# Fitting a nanobody to a Pseudomonas NIPSNAP protein

A protein surface that mixes oily side chains with charged ones sets a binder a chemical problem. Covering the oily parts releases water favorably, but covering a polar group costs energy unless the binder offers it a new partner. Our target, a NIPSNAP family protein from Pseudomonas (possibly one domain of it), presents such a mixture on its helices and neighboring strands.

Target sequence: MITCHVRYIIDPYQLDAFERYARAWIPVVTKMGGQHHGYFLPAEGANNVAYCLFSFSSFADYERYRQETAVDPECVRLVEDASELKFIVSYERSFLRPLLG

The binder is a nanobody of 118 residues, which at the outset cannot be placed on the target with confidence.

Starting nanobody: QVQLQESGGGLVQAGGSLRLSCAGSGRTLSDFNMAWFRQAPGKEREFVSSILSGDGSKVYRDSVKGRFTIARDNAANAVYLQMNSLKPEDTAVYYCAAINFDEDKMYWGQGTQVTVSS

Structure prediction before any mutation:
């Protein structure tokens, strides 16, 4: 099992747009064979940092997920919205081995 | 930044063929999932075909499968859509798109008109 960790730097004036984007990705990951562990939004401290965690059984399954999103009309619209509105300033993706109880 | 320029549209009779081209500048298109979309007047823009950056897998909307072929030419930094057996319902503005899911960025061309007369 492999876990994708994403650290987002977001536009704090567009948190609502980021939330709508994030909510839409959760069921997409599940539909495409992943386990979504959630998005974690600003509460205290930095007002422009968010995190996301989701897992796949293997890197091969993650790559298949990436290929499926590339042609899914909803996923393409989500990327189009993010690209147009620019509510994601930057991100860092890391792939981790999960250690769960 | 990548810039995309479509060409090859025009007026063609039903049953005819056209080849659309999408030329890229600024960045190599081999790094992008490339896609064609189309939009008819009064309708939502719809997916037509794509070619993935990794293994070059090709995807087609059902209504064009067997009639349209997408191809990538890395040397020319271009993507093509060969459109055969054209029907009046294929009439639309065709858009080329370059999609980078790592950057959450999508780049569009200006579109090229395809008109299929009966």
């Amino acid at each position: 099992m492999i876990t994708c960790h994403v650290r987002y730097i977001i536009d704090p004036y567009q948190l609502d747009a980021f939330e709508r984007y994030a909510r839409a990705w959760i069921p997409v990951v599940t539909k495409m064979g992943g386990q979504h562990h959630g998005y974690f939004l600003p509460a205290e401290g930095a007002n422009n940092v968010a995190y996301c965690l989701f897992s796949f059984s293997s890197f091969a399954d993650y790559e298949r997920y990436r290929q499926e999103t590339a042609v899914d009309p909803e996923c393409v619209r989500l990327v189009e919205d993010a690209s147009e509105l620019k509510f994601i300033v930057s991100y860092e993706r890391s792939f981790l081995r999960p250690l769960l109880g | 930044q990548v810039q995309l320029q479509e060409s090859g549209g025009g007026l063609v009779q039903a049953g005819g063929s056209l080849r659309l081209s999408c030329a890229g500048s600024g960045r190599t298109l081999s790094d992008f999932n490339m896609a064609w979309f189309r939009q008819a007047p009064g309708k939502e823009r719809e997916f037509v075909s794509s070619i993935l950056s990794g293994d070059g897998s090709k995807v087609y909307r059902d209504s064009v499968k067997g009639r349209f072929t997408i191809a990538r030419d890395n040397a020319a930094n271009a993507v093509y859509l060969q459109m055969n057996s054209l029907k009046p319902e294929d009439t639309a503005v065709y858009y080329c798109a370059a999609i980078n899911f790592d950057e959450d960025k999508m780049y569009w061309g200006q579109g090229t008109q395809v008109t299929v007369s009966s």

Every structure and outcome here is a computer prediction, not a laboratory measurement. Residues are numbered sequentially along each chain, not by an antibody scheme. All substitutions are in the nanobody's CDR loops, and each mutant is built on the best design so far, the baseline, and compared with it.

## 1. What does methionine do at position 59?

V59M, in CDR2, ranks lower than the starting design. Methionine is longer and more flexible than valine, but neither version has a reliable pose, so contacts cannot explain the difference.

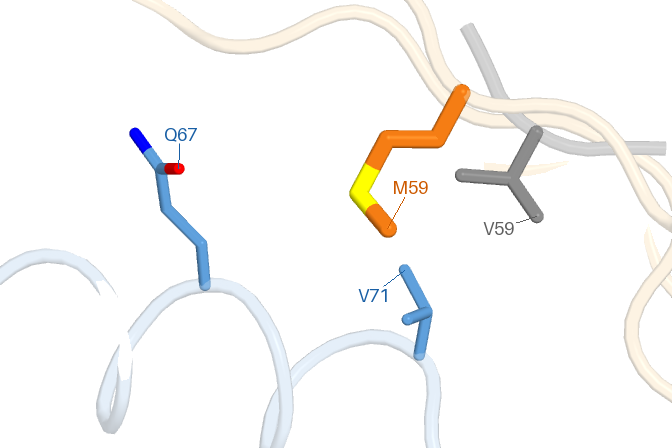
V59M near target residues Q67 and V71, with the old side chain gray, the new one orange and the target's residues blue. Each close-up shows one of several predicted models, with close polar atoms joined by dashes; a bond that most other predictions lack is treated as absent in the text.

## 2. How does valine compare with serine at position 50?

S50V is predicted to be advantageous and becomes the baseline. The nanobody now has a credible pose, in which this CDR2 valine grazes the target's V71. Two nonpolar groups are compatible, though so light a touch hardly explains the gain.

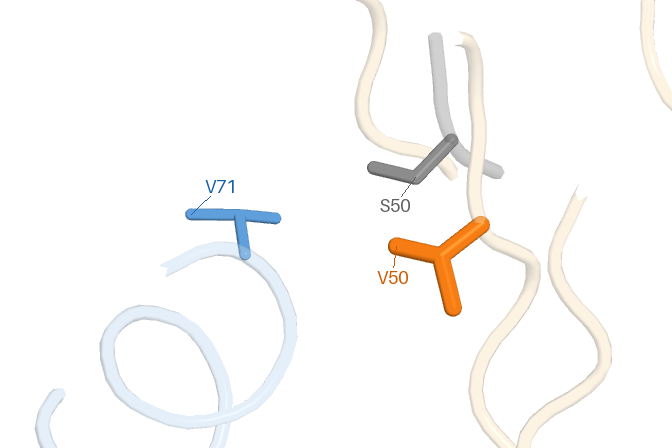
S50V beside the target's V71.

## 3. What follows from three similar replacements in CDR3?

F101M/D102E/E103D scores far below the baseline, and the pose becomes uncertain. In the baseline, F101 lies against the target's W25, T69, A70, C75 and V79. D102 forms salt bridges with the target's R66 and R93, and E103 rests on its Y91. The substitutions preserve charge, so shape and reach may matter here, though none can be blamed individually.

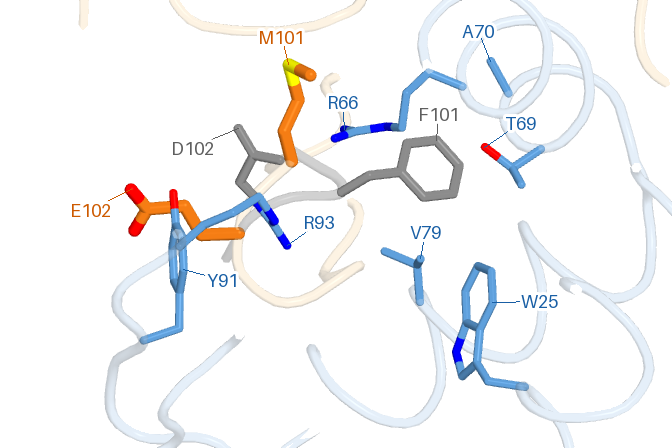
F101M and D102E laid onto the earlier pose, with target residues including W25, R66 and R93.

## 4. What happens with changes in all three loops?

With N33H/L52V/D102K/D104T, the modelled interface deteriorates and no dependable pose remains. Lysine would bring a positive charge to the target arginines that pair with D102, a plausible cause. However, the mutant also alters D104, which hydrogen-bonds to the target's Y21, along with residues touching its A70 and Q67.

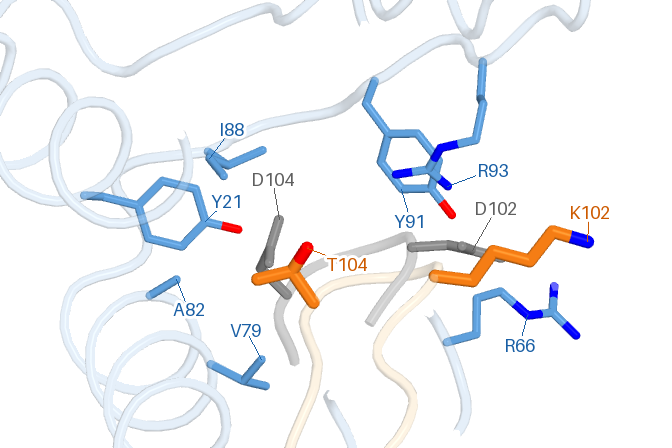
D104T and D102K with target residues including Y21, R66 and R93.

## 5. What about an amide at 102, with two other changes?

N33M/S57G/D102N is predicted to be very damaging, leaving the placement unresolved. Asparagine resembles aspartate in shape but has no charge for a salt bridge. Glycine also lacks the hydroxyl with which S57 can hydrogen-bond to the target's Q67, so the loss may have several sources.

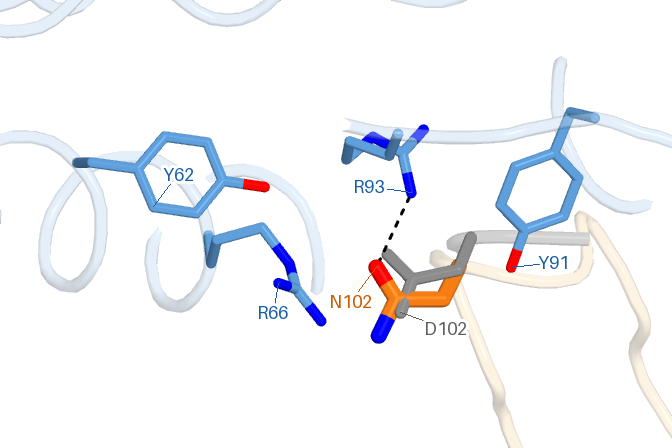
D102N with the target's Y62, R66, Y91 and R93.

## 6. What comes of redistributing charged and oily residues?

G54D/S57I/D104L/K105E is predicted to stabilize the complex, and all four substitutions enter the baseline. L104 gives up the aspartate's hydrogen bonds to the target's Y21 and S83, and nestles against its A82, I88 and Y91. That largely nonpolar patch may suit leucine better than an acid.

D54 and I57 make no lasting contact, and E105 only brushes the target. Nearby, F101 gains the target's V76, while D102 and E103 stop packing against its Y91. The credit belongs to the set.

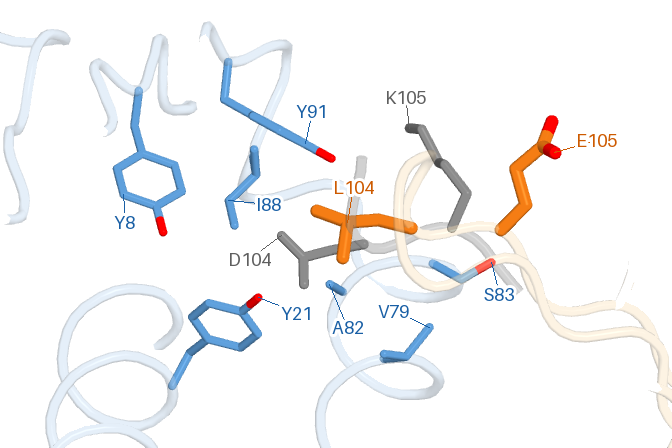
D104L and K105E with target residues including Y21, A82, I88 and Y91.

## 7. How does CDR3 respond to four substitutions at once?

I99V/F101Y/D102G/M106Q ranks far lower, with no trustworthy pose. It shortens I99, which touches the target's V76, and adds polarity at F101 and at M106, which lies along the target's E80. It also removes the acid at 102. Any of these could contribute.

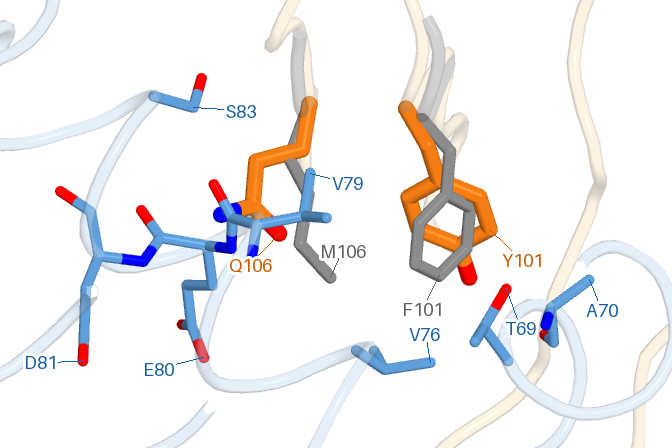
F101Y and M106Q laid onto the earlier pose, with target residues including T69, V79 and E80.

## 8. Can leucine stand in for the ring at 101?

F101L is predicted to destabilize the complex. Leucine keeps contact with the target's A70 and V79 but loses T69, C75 and V76. The smaller side chain appears to cover too little of this helical surface.

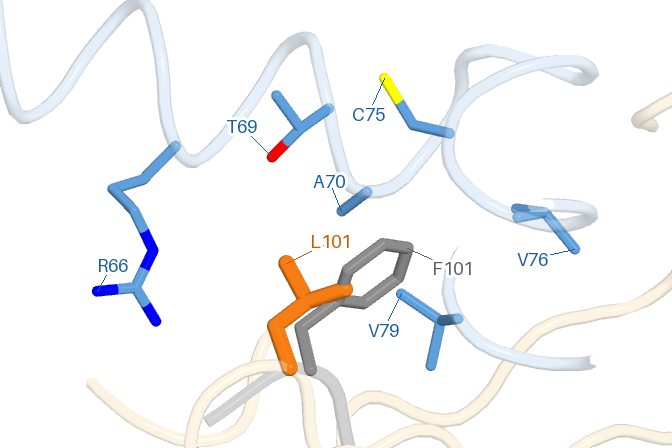
F101L with target residues including T69, A70, C75 and V79.

## 9. Does a different branching pattern matter at 101?

F101I also scores below the baseline. Isoleucine reaches the target's T69 and V79, giving up A70, C75 and V76. Together with leucine, it suggests that hydrophobicity alone is insufficient and that reach counts.

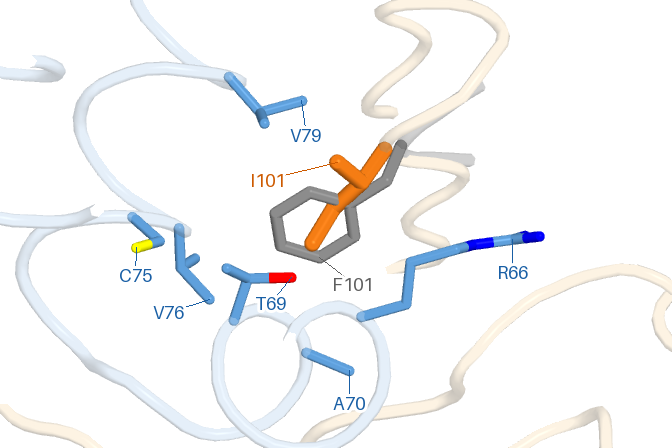
F101I with target residues including T69, A70, V76 and V79.

## 10. What if CDR3 is trimmed while position 50 grows?

V50I/I99V/F101G/D102S is predicted to be severely damaging, and the model no longer settles on a pose. The ring at 101 and the charge at 102 disappear together, which seems a likelier cause than the modest size changes facing the target's V71 and V76.

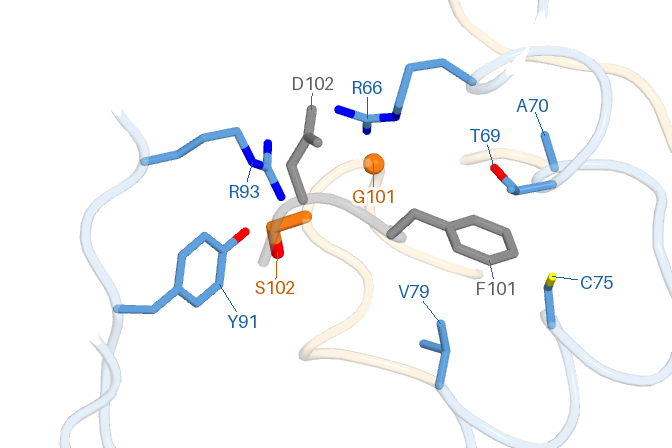
F101G and D102S laid onto the earlier pose, with target residues including R66, V79 and R93.

## 11. What does glutamine at 101 do amid other CDR3 changes?

N100D/F101Q/E105L/M106V is predicted to be tolerated, ranking about level with the baseline, which stays. Q101 packs less widely than phenylalanine but hydrogen-bonds to the target's T69. V106 keeps the contact with the target's E80 and the backbone hydrogen bond to S83, and adds V79. L104 gains its own backbone bond to S83, while positions 100 and 105 remain peripheral. These gains may offset the lost ring.

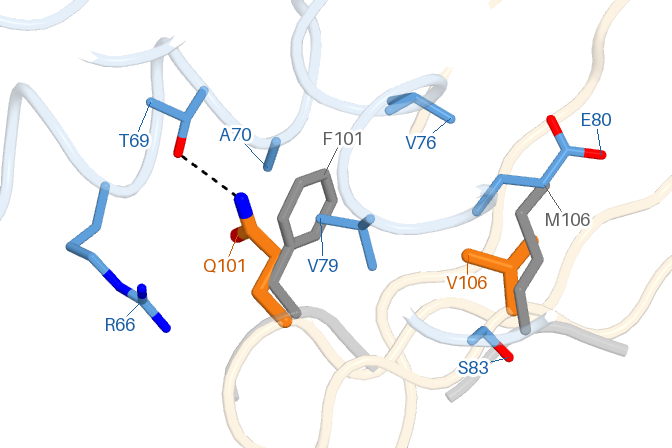
F101Q and M106V with target residues including T69, V79, E80 and S83.

## 12. How does isoleucine fare at position 52?

L52I leaves the ranking essentially unchanged and is not kept. Leucine sits against the target's A70, whereas isoleucine only skims it. That CDR2 contact seems to contribute little in this baseline.

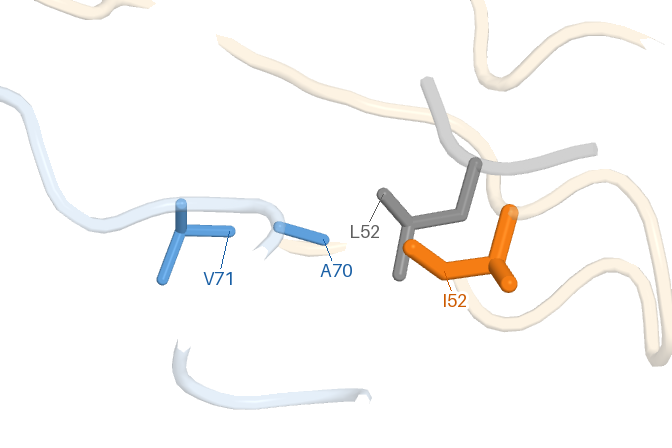
L52I beside the target's A70 and V71.

## 13. What does an aromatic ring do at 102?

D102F ranks lower. Phenylalanine leans on the target's R66 and keeps the backbone hydrogen bond to Y91, but the salt bridges to R66 and R93 vanish. Neighboring F101 gains a backbone bond to the target's Y91 and loses V76. As a lone substitution, this is the clearest evidence that the acid matters.

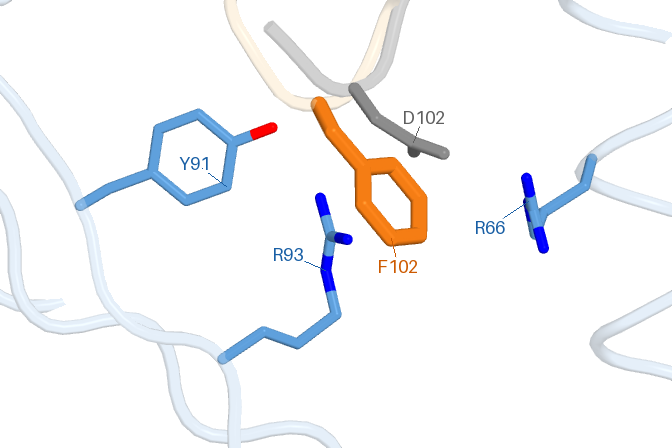
D102F with the target's R66, Y91 and R93.

## 14. How does tyrosine compare with methionine at 106?

M106Y is predicted to destabilize the complex sharply, and the pose is no longer reliable. Methionine lies against the target's E80 while its backbone bonds to S83. Since valine was accommodated in mutant 11, the bulky, rigid ring may simply not fit.

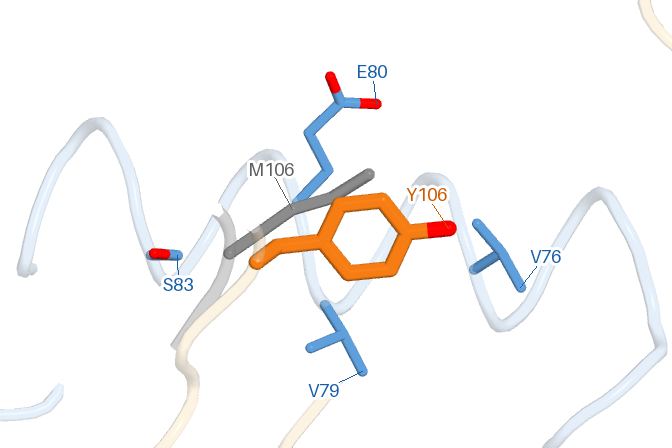
M106Y with the target's V76, V79, E80 and S83.

## 15. What is the effect of shortening residue 52?

L52V scores about the same as the baseline and is not adopted. Like isoleucine, valine makes only glancing contact with the target's A70. Its neutrality here suggests that the other substitutions drove the decline in mutant 4.

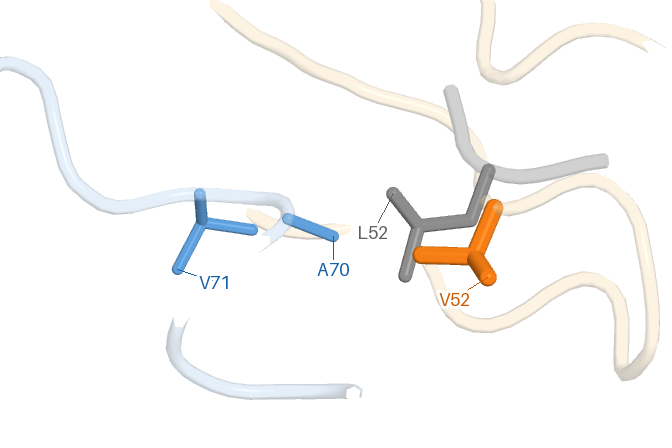
L52V beside the target's A70 and V71.

## 16. What do two serines and an arginine bring?

With N33S/V50S/F101R, the modelled interface improves greatly, and this mutant becomes the baseline. S33 in CDR1 and S50 in CDR2 hydrogen-bond to the target's backbone at A70 and V71, respectively. R101 packs against the target's W25, R66 and V79 and hydrogen-bonds to Y65 and T69. Arginine offers both reach and a polar tip, which may outweigh being near the like-charged R66.

The binder's I57 now meets the target's Q67 and V71, and its V59 meets P73. No substitution is isolated, and the return to serine, reversing mutant 2, suggests that the preference at 50 depends on its surroundings.

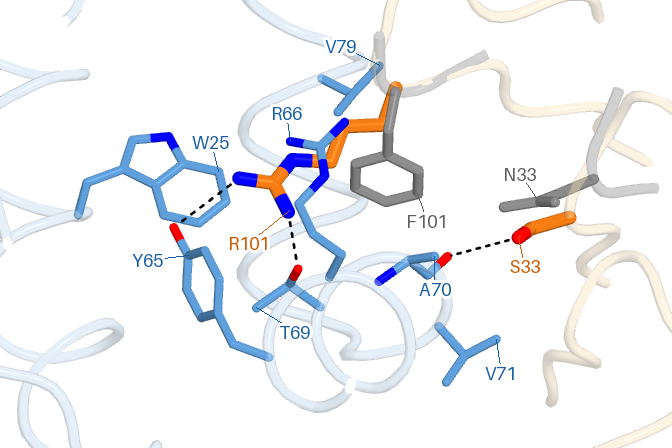
F101R and N33S with target residues including W25, Y65, T69 and A70.

## 17. What comes of small changes across CDR2 and CDR3?

S50T/I57V/N100G/E105T falls far below the baseline and cannot be positioned with any certainty. Threonine's extra methyl could disturb the hydrogen bond to the target's V71, and valine has less reach than I57 toward its Q67, E68 and V71. Glycine may loosen CDR3, while E105T removes a salt bridge with the target's K86. These effects cannot be separated.

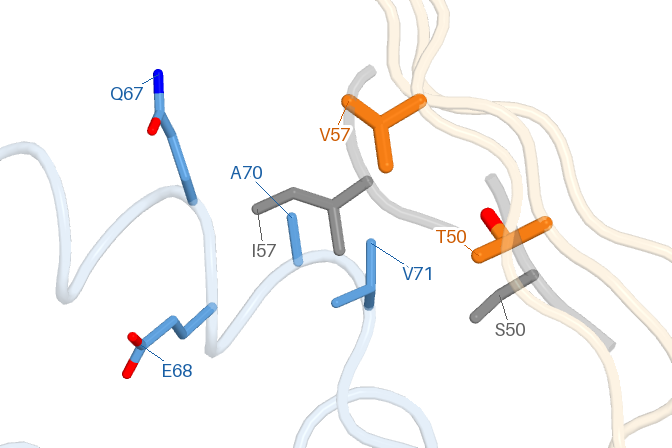
I57V and S50T with the target's Q67, E68, A70 and V71.

## 18. What does glycine do at position 55?

D55G is predicted to be advantageous and is carried forward. Neither residue has a persistent contact with the target. Elsewhere, the binder's R101, L104 and E105 lose contacts with the target's Y65, Y91 and K86, respectively, so the contacts do not explain the gain. Glycine might ease the CDR2 turn, but that is conjecture.

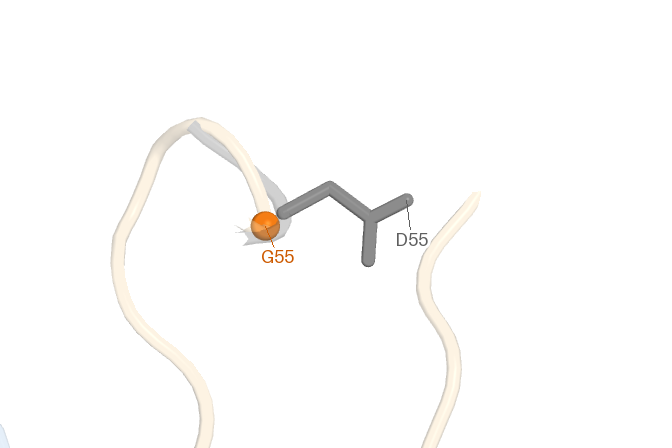
D55G, with no target residue close enough to be drawn.

## What does this target want from a binder?

The best design is mutant 18, which ranks far above the start and has a confidently predicted interface. It carries N33S/G54D/D55G/S57I/F101R/D104L/K105E.

Final nanobody: QVQLQESGGGLVQAGGSLRLSCAGSGRTLSDFSMAWFRQAPGKEREFVSSILSDGGIKVYRDSVKGRFTIARDNAANAVYLQMNSLKPEDTAVYYCAAINRDELEMYWGQGTQVTVSS

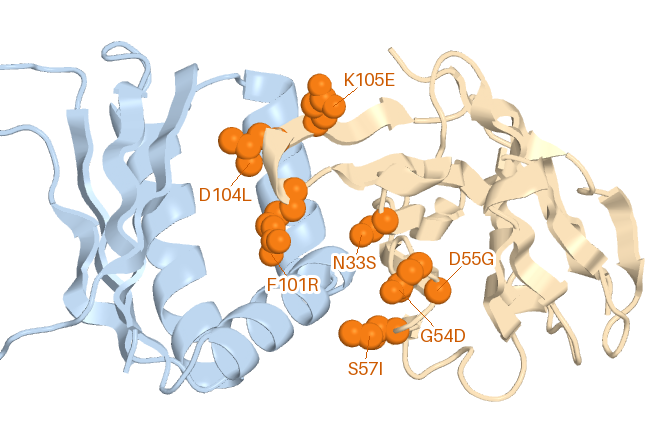
The whole final complex, with the target pale blue, the binder pale orange and side chains that differ from the start as orange spheres.

In CDR3, the predictions favor aspartate at 102, paired with the target's R66. At 101 they favor a long side chain that spans the target's W25 and V79 and hydrogen-bonds to T69, as arginine does. Nonpolar residues complete the loop's contacts: I99 on the target's V76 and V79, L104 on A82 and I88, and M106 on V76 and E80, with a backbone bond to S83.

In CDR1 and CDR2, the favored combination has small hydroxyl side chains at 33 and 50, bonding to the target's backbone at A70 and V71. Aliphatic residues at 52, 57 and 59 gather around the target's V71. The framework, never varied here, contributes too: F37, F47 and W108 cover the target's V76, P73 and E80, and R45 forms a salt bridge with E80.

The predictions argue against leucine or isoleucine at 101, tyrosine at 106 and, most consistently, replacing D102. Every mutant that changed that aspartate ranked lower, even one that kept its charge with glutamate, although only phenylalanine was tried alone.